Biochemist: The target is a bacterial DUF4304 domain-containing protein: MSAKGRELIDSALVPTHVKRPPKKPRFNYIVGFETRWHGGFFYFVAKYASPGPHASSPFFAQPFARFAYQGDGRFRLAYMRHTGQWWEIRSGIDMNEALEIVRQGGLFSP

The starting nanobody, numbered sequentially along its chain, is: DVQLVESGGGLVQPGGSLRLSCAASESIGEFFSLAWYRQGPGEQRELVAVIDFDRITNYADSVKGRFTISRDNAKNMVYLLMSNLRPEDTAVYYCNRGRGGPWGQGTQVTVSS

In silico complex, binder last:
Amino acid sequence: MSAKGRELIDSALVPTHVKRPPKKPRFNYIVGFETRWHGGFFYFVAKYASPGPHASSPFFAQPFARFAYQGDGRFRLAYMRHTGQWWEIRSGIDMNEALEIVRQGGLFSP
Amino acid sequence: DVQLVESGGGLVQPGGSLRLSCAASESIGEFFSLAWYRQGPGEQRELVAVIDFDRITNYADSVKGRFTISRDNAKNMVYLLMSNLRPEDTAVYYCNRGRGGPWGQGTQVTVSS
């Protein structure tokens, strides 16, 4: 799970979303990704920097994709709505299919 | 949208302590990061403390070891405990959710001898 998640981060999520910092950033911007286990679920998490006057600053960690194992190598896949609620949109899919859906973005865009 | 109201600011001597509170008008959302920012006179607003959905915290270097952020999701509250305050901590303090949203009025903290 973690190795496959890291592969997706390095091969797709970082190249798509992590750009040079804006010269004069006005809004939070993506600086990286990580995976986490929380409450028995597996999450993809985007890391955001906030504009500020100092060279180093804290970051925000915001989950955007959630995997729940169903058994038999099958998963439920959920995205986070703007309200902060998780909505499952696929179930009974294998890991490669679930990772490909996240790779494609759409509802799973950070 | 969720409204956030800051309170607990005031005038305090260097080395003193204050506890800031942030009350949300409705559920703050378990999976949002919660944050405190501050803005001093003529300065850019800066992020000083964050607590995420796993309760993992991170802080600006200038406040590490002195400030503690916490959240109480059941009460829709975010807190900032400030200790060993310094004049450079003087600012209006704001809370916000990590995905943005409207800013409140803030709460003034003034550290002066």

All structures and binding outcomes here are computed predictions, not measurements.

With glutamate in place of binder Asp52, which salt-bridges target Arg36, and serine in place of Tyr59, which grazes target Pro58, is binding tighter?

Structural biologist: No, it is predicted to be far weaker. No reliable pose emerges, so neither replacement can be singled out. The starting nanobody remains the working design.

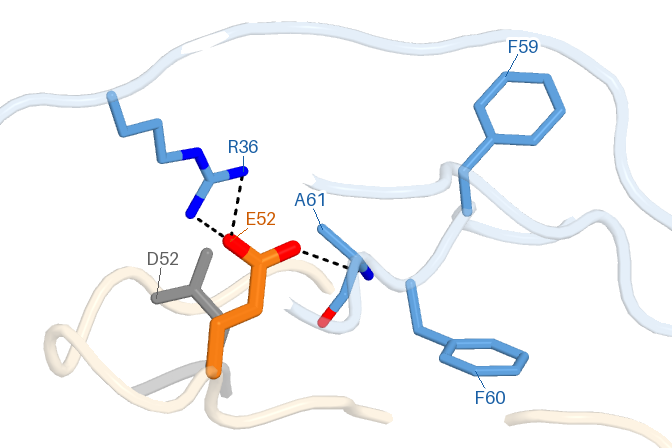
Glutamate (orange) in place of Asp52 (gray), with target Arg36 and Phe60 (blue). These views use one predicted model apiece and draw its polar contacts as dashes; only those that persist from model to model count as bonds in the text.

Biochemist: Binder Phe53 lies against target Arg36, His38, Val45 and Pro63. Is leucine in its place good or bad for binding?

Structural biologist: Very bad, by prediction, with no convincing complex. Leucine may be too small to cover that patch.

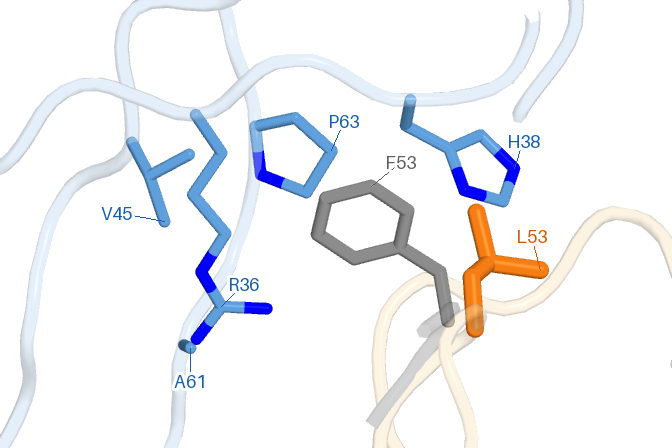
Leucine in place of Phe53, overlaid on the earlier pose, with target Val45 and Pro63.

Biochemist: How do you rate leucine in place of Tyr59, beside target Pro58, plus serine in place of Arg99, which touches target Gln62?

Structural biologist: Strongly negative for predicted affinity. The nanobody's placement is uncertain, so contacts offer no explanation.

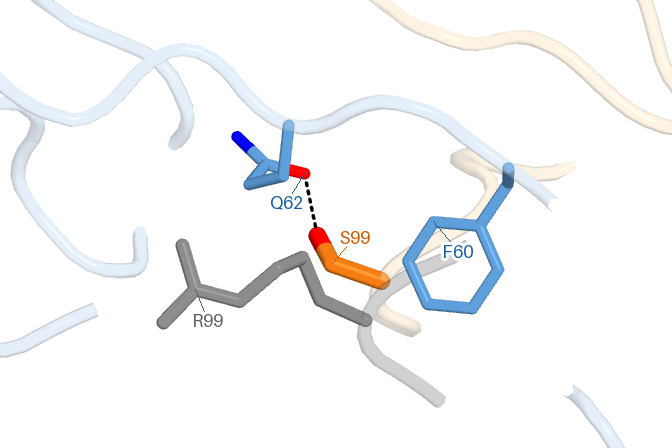
Serine in place of Arg99, with target Phe60 and Gln62.

Biochemist: Binder Phe31 contacts target His38, Tyr43, Pro63, Met80 and Trp86. Is binding impaired by glycine there, plus histidine in place of Arg99, against target Gln62?

Structural biologist: Yes, predicted binding is impaired. Binder Gly31 makes backbone hydrogen bonds to target Gln62 and Gly84, and binder His99 meets target Tyr48 and Gln62. Losing the phenyl ring, along with framework hydrogen bonds to target Ser50 and His54, may outweigh that.

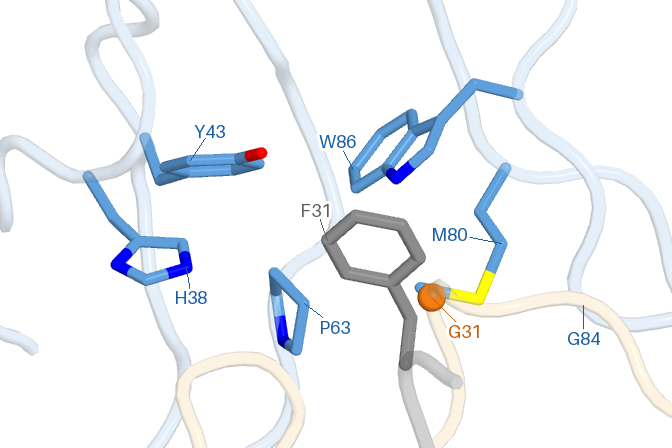
Glycine in place of Phe31, with target Tyr43, Met80 and Trp86.

Biochemist: Gain, loss or neutral: alanine in place of Val50, which rests on target Phe60, and glycine in place of Arg99, against target Gln62?

Structural biologist: A large predicted loss, without a dependable pose. Trimming both side chains plausibly removes too much packing.

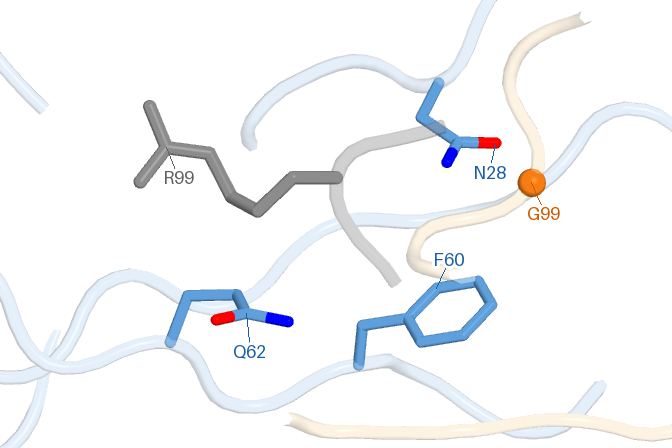
Glycine in place of Arg99, overlaid on the earlier pose, with target Phe60 and Gln62.

Biochemist: Does binding tighten with phenylalanine in place of Ala35, against target Phe60, and glutamate in place of Asp52, target Arg36's partner?

Structural biologist: No, modelled binding is far weaker and the pose unresolved. Both designs with this glutamate fare poorly, though neither isolates it.

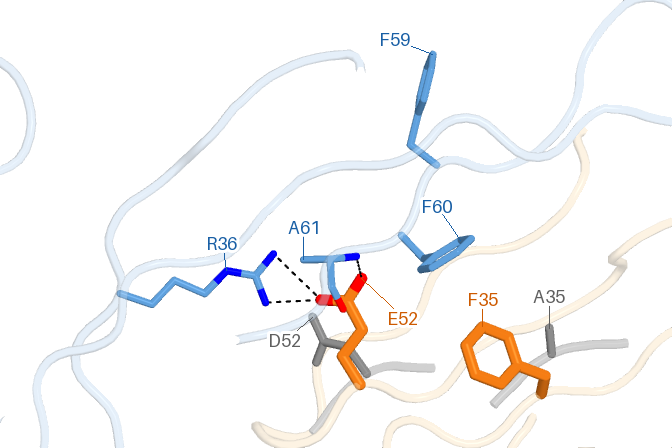
Glutamate in place of Asp52 and phenylalanine in place of Ala35, with target Arg36 and Phe60.

Biochemist: Good or bad: only methionine in place of Val50, on target Phe60?

Structural biologist: Very bad, the prediction says, with no settled arrangement. A long, flexible side chain may fit that ring less well than compact valine.

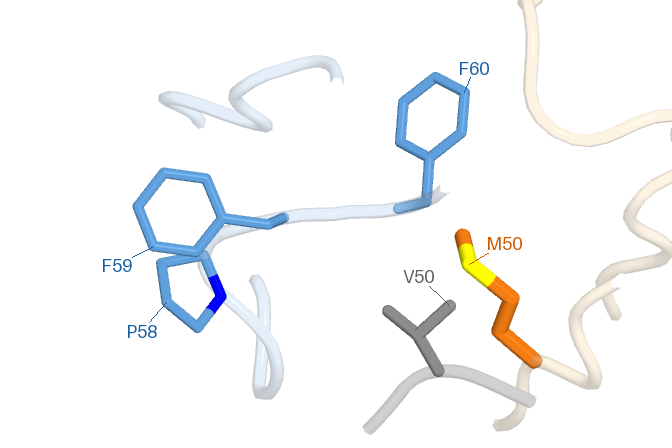
Methionine in place of Val50, with target Pro58 and Phe60.

Biochemist: Rate histidine in place of Phe31, in the pocket by target Trp86, with glutamate in place of Gly98, whose backbone hydrogen-bonds to target Asn28.

Structural biologist: Most likely strongly negative for affinity, and no clear complex is predicted. Histidine may be too polar for that largely hydrophobic pocket, though glutamate could also contribute.

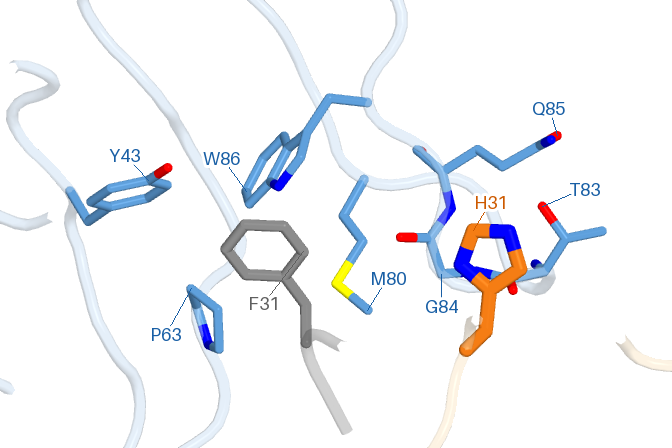
Histidine in place of Phe31, overlaid on the earlier pose, with target Tyr43 and Trp86.

Biochemist: Binder Asp54 salt-bridges target Arg36 and hydrogen-bonds to target His38. Is binding impaired by glutamine there, plus proline in place of Ile56, which brushes that arginine?

Structural biologist: Yes, severely, in the prediction. No trustworthy pose appears. Proline might distort the loop, but the two effects are inseparable here.

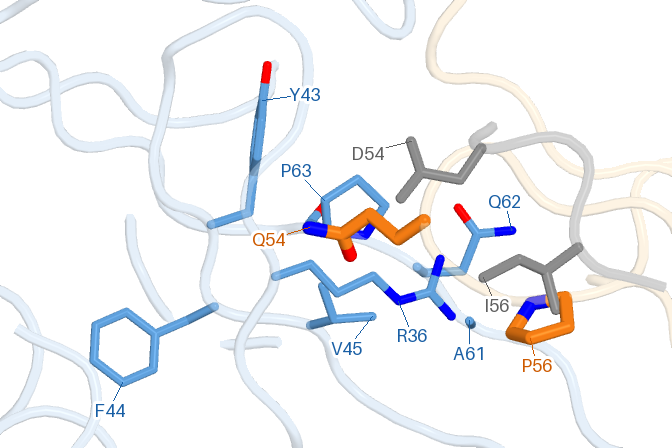
Glutamine in place of Asp54 and proline in place of Ile56, overlaid on the earlier pose, with target Arg36.

Biochemist: Binder Ser33 touches target Phe60 and hydrogen-bonds to target Ala61's backbone. How would you label glycine there, with tryptophan in place of Phe53, on the patch around target Val45?

Structural biologist: A predicted loss. Binder Gly33 hydrogen-bonds to target Gln62, while binder Trp53 reaches target Ala61 but leaves target His38, as does binder Phe31. The bigger ring or the missing hydroxyl may shift the fit.

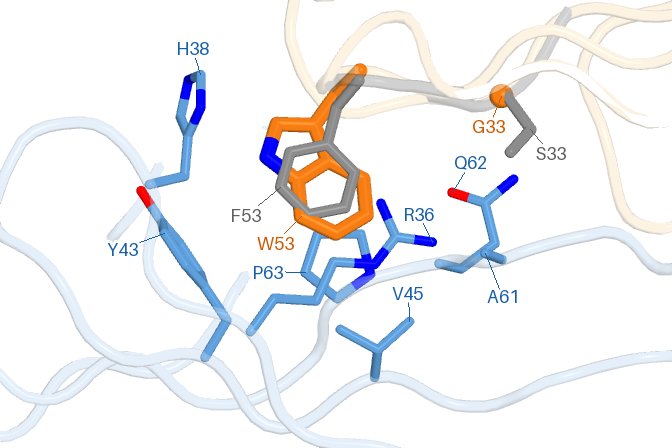
Tryptophan in place of Phe53 and glycine in place of Ser33, with target His38, Ala61 and Gln62.

Biochemist: Binder Asn58 touches target Pro58 and hydrogen-bonds to target Phe59's backbone. Is binding tighter with serine there and glycine in place of Phe53, against target Val45?

Structural biologist: No, it is expected to be much weaker, with no credible pose. That fits a need for the ring, although serine may share the blame.

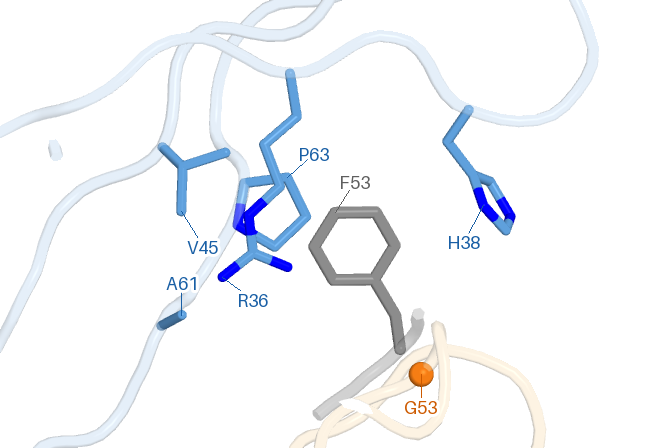
Glycine in place of Phe53, overlaid on the earlier pose, with target Val45 and Pro63.

Biochemist: Good or bad: leucine in place of Tyr59, skimming target Pro58, and alanine in place of Gly98, hydrogen-bonded to target Asn28?

Structural biologist: Good for predicted binding, and both enter the working design. Binder Leu59 still only skims target Pro58, which binder Asn58 stops touching, while binder Ala98 settles against target Phe60. That methyl packing may help, though leucine's share is unknown.

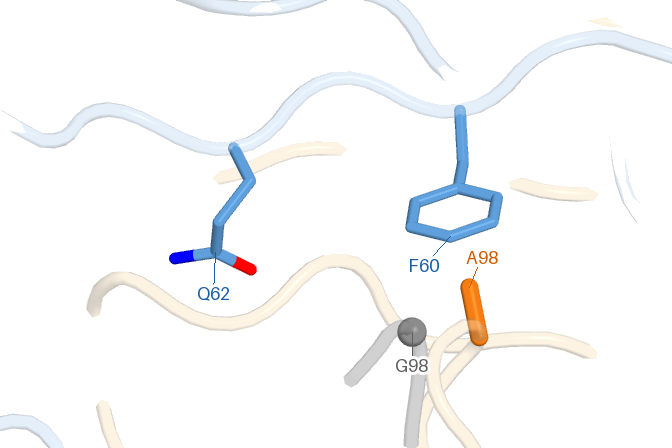
Alanine in place of Gly98, with target Phe60 and Gln62.

Biochemist: Rate arginine in place of Ala98, on target Phe60, with serine in place of Arg99, now against target Phe60 and Gln62.

Structural biologist: Negative for computed affinity. Binder Arg98 reaches target Asn28, Tyr48, Phe60 and Gln62, but the serine finds no lasting partner. Binder Phe32 loses target Met80, and binder Asp54 its hydrogen bond to target His38, suggesting arginine's bulk shifts the interface.

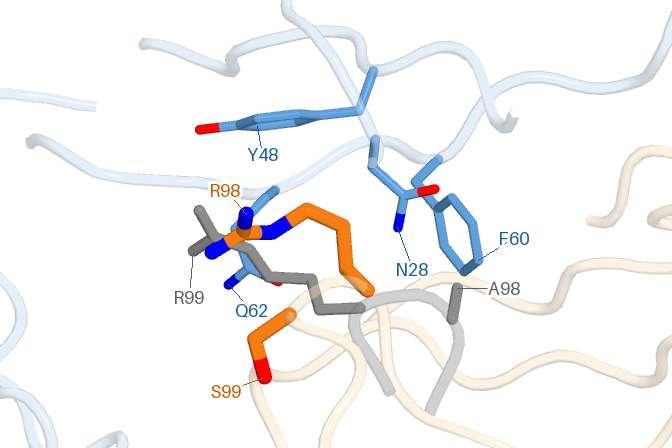
Arginine in place of Ala98 and serine in place of Arg99, with target Tyr48 and Phe60.

Biochemist: Is binding impaired by phenylalanine in place of Val50, on target Phe60, and lysine in place of Asp52, paired with target Arg36?

Structural biologist: Yes, heavily, by prediction, leaving no definite pose. Lysine probably repels the arginine, and the added ring may crowd target Phe60.

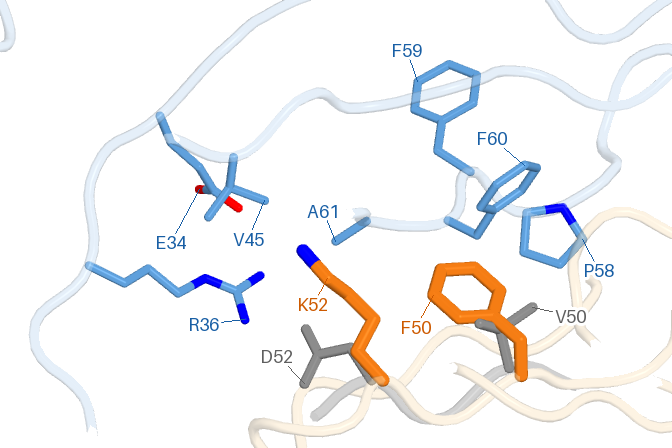
Phenylalanine in place of Val50 and lysine in place of Asp52, overlaid on the earlier pose, with target Arg36 and Phe60.

Biochemist: Gain, loss or neutral: valine in place of Asp54, partner of target Arg36 and His38, and serine in place of Arg99, against target Phe60 and Gln62?

Structural biologist: A predicted gain, so both join the working design. Binder Val54 packs against target Arg36 and His38, and binder Phe53 gains target Tyr43. Binder Ser99 touches target Phe60, its backbone hydrogen-bonding to target Asn28. This salt bridge seems dispensable, and serine's value may depend on the accompanying replacements.

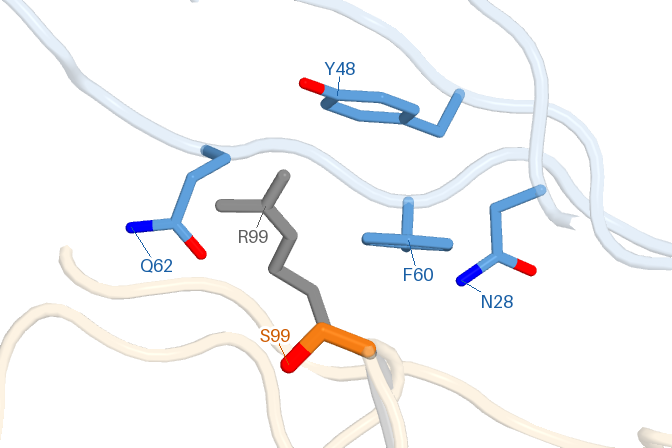
Serine in place of Arg99, with target Asn28 and Phe60.

Biochemist: Binder Phe32 covers target Met80, Thr83 and Gly84. Is binding tighter with leucine there and aspartate in place of Val54, against target Arg36 and His38?

Structural biologist: No, far weaker as modelled. Aspartate restores the salt bridge, but leucine retains only target Gly84, and binder Ser33 slips off target Phe60. Lost packing may be responsible, though either replacement could contribute.

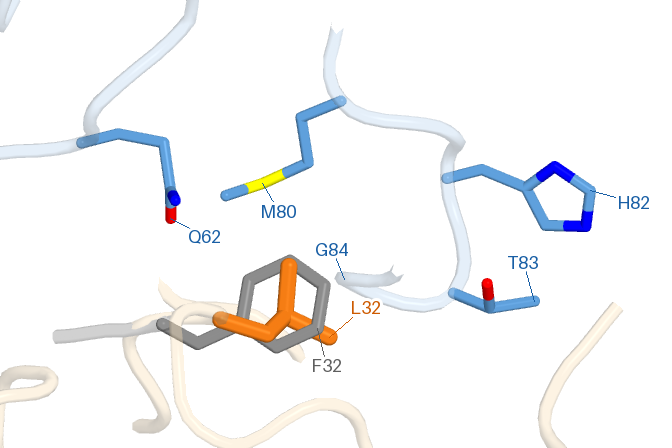
Leucine in place of Phe32, with target Met80, Thr83 and Gly84.

Biochemist: Good or bad: asparagine in place of both Phe31, in the pocket by target Trp86, and Ser33, against target Phe60 and Ala61?

Structural biologist: Very bad for predicted binding, with no reliable placement. A small polar amide is probably a poor substitute for the ring, but its effect isn't isolated.

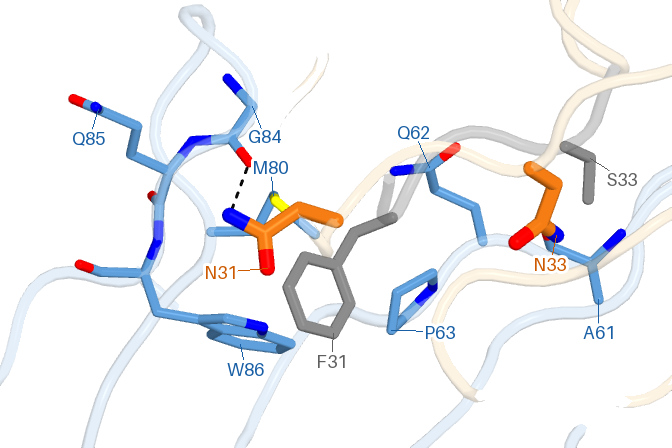
Asparagine in place of Phe31 and Ser33, with target Ala61, Met80 and Trp86.

Biochemist: Rate leucine in place of Asn58, which hydrogen-bonds to target Phe59's backbone.

Structural biologist: Strongly negative for expected affinity, and the pose is uncertain. Leucine's side chain cannot make that hydrogen bond, which suggests the bond matters.

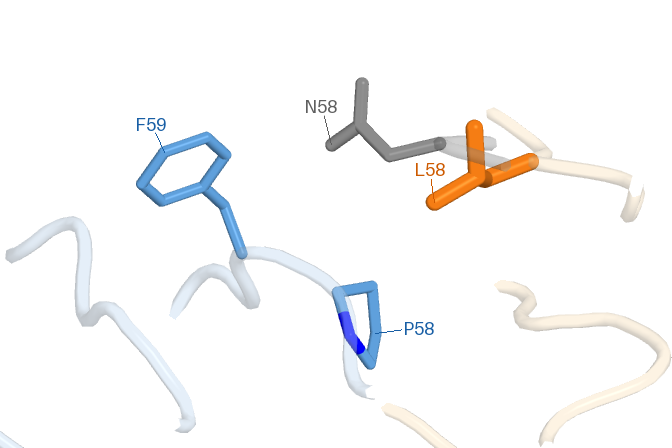
Leucine in place of Asn58, with target Pro58 and Phe59.

Biochemist: Is binding impaired by glutamine in place of Val54, which leans on target Arg36 and His38?

Structural biologist: Not at all; predicted binding is enhanced, and the working design takes it. Glutamine keeps both contacts and adds hydrogen bonds to target Arg36 and target Trp37's backbone, probably thanks to its reach and amide group. Its earlier poor showing may reflect the accompanying proline or the different background.

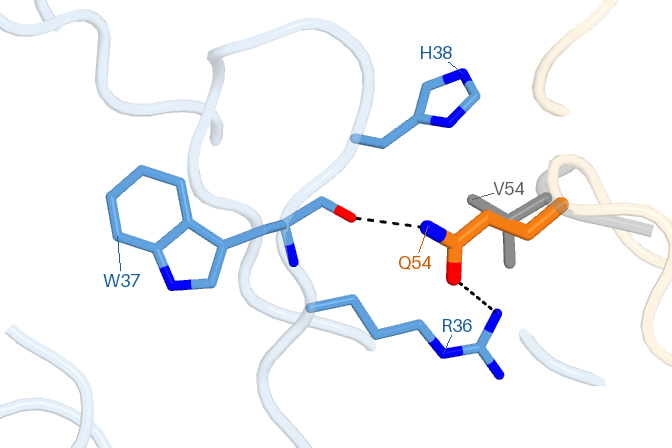
Glutamine in place of Val54, with target Arg36, Trp37 and His38.

Biochemist: Which design is best overall?

Structural biologist: The one carrying Gln54, Leu59, Ala98 and Ser99, predicted to bind far better than the start: DVQLVESGGGLVQPGGSLRLSCAASESIGEFFSLAWYRQGPGEQRELVAVIDFQRITNLADSVKGRFTISRDNAKNMVYLLMSNLRPEDTAVYYCNRASGGPWGQGTQVTVSS

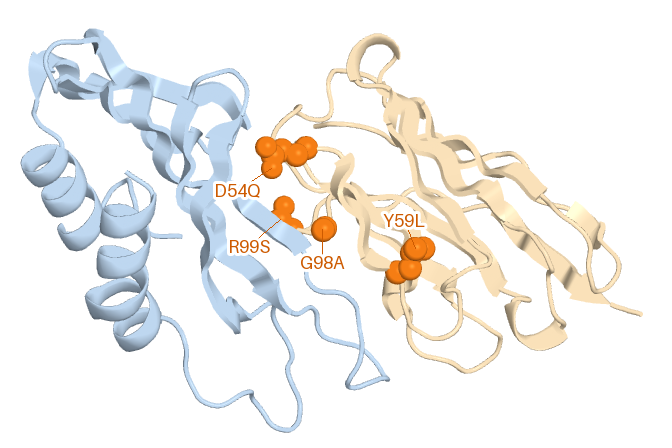
The final complex, with the target pale blue, the binder pale orange and changed side chains as orange spheres.

Biochemist: What does this target want from a binder?

Structural biologist: The predictions favor phenylalanines at binder positions 31, 32 and 53, covering the target's surface around Val45, Pro63, Met80 and Trp86. Around target Phe60, they favor compact binder residues: Ser33, Val50, Ala98 and, in this combination, Ser99. The preferred polar links are binder Asp52 to target Arg36, binder Gln54 to target Arg36 and Trp37, and binder Asn58 to target Phe59's backbone. The binder's framework adds contacts with target Pro53, His54 and Pro58.

They disfavor exchanging those three rings, lengthening binder Val50, disturbing binder Asp52's salt bridge or making binder position 58 hydrophobic. The evidence is clearest at positions 50, 53, 54 and 58, where replacements appear alone; the rest is inferred from pairs.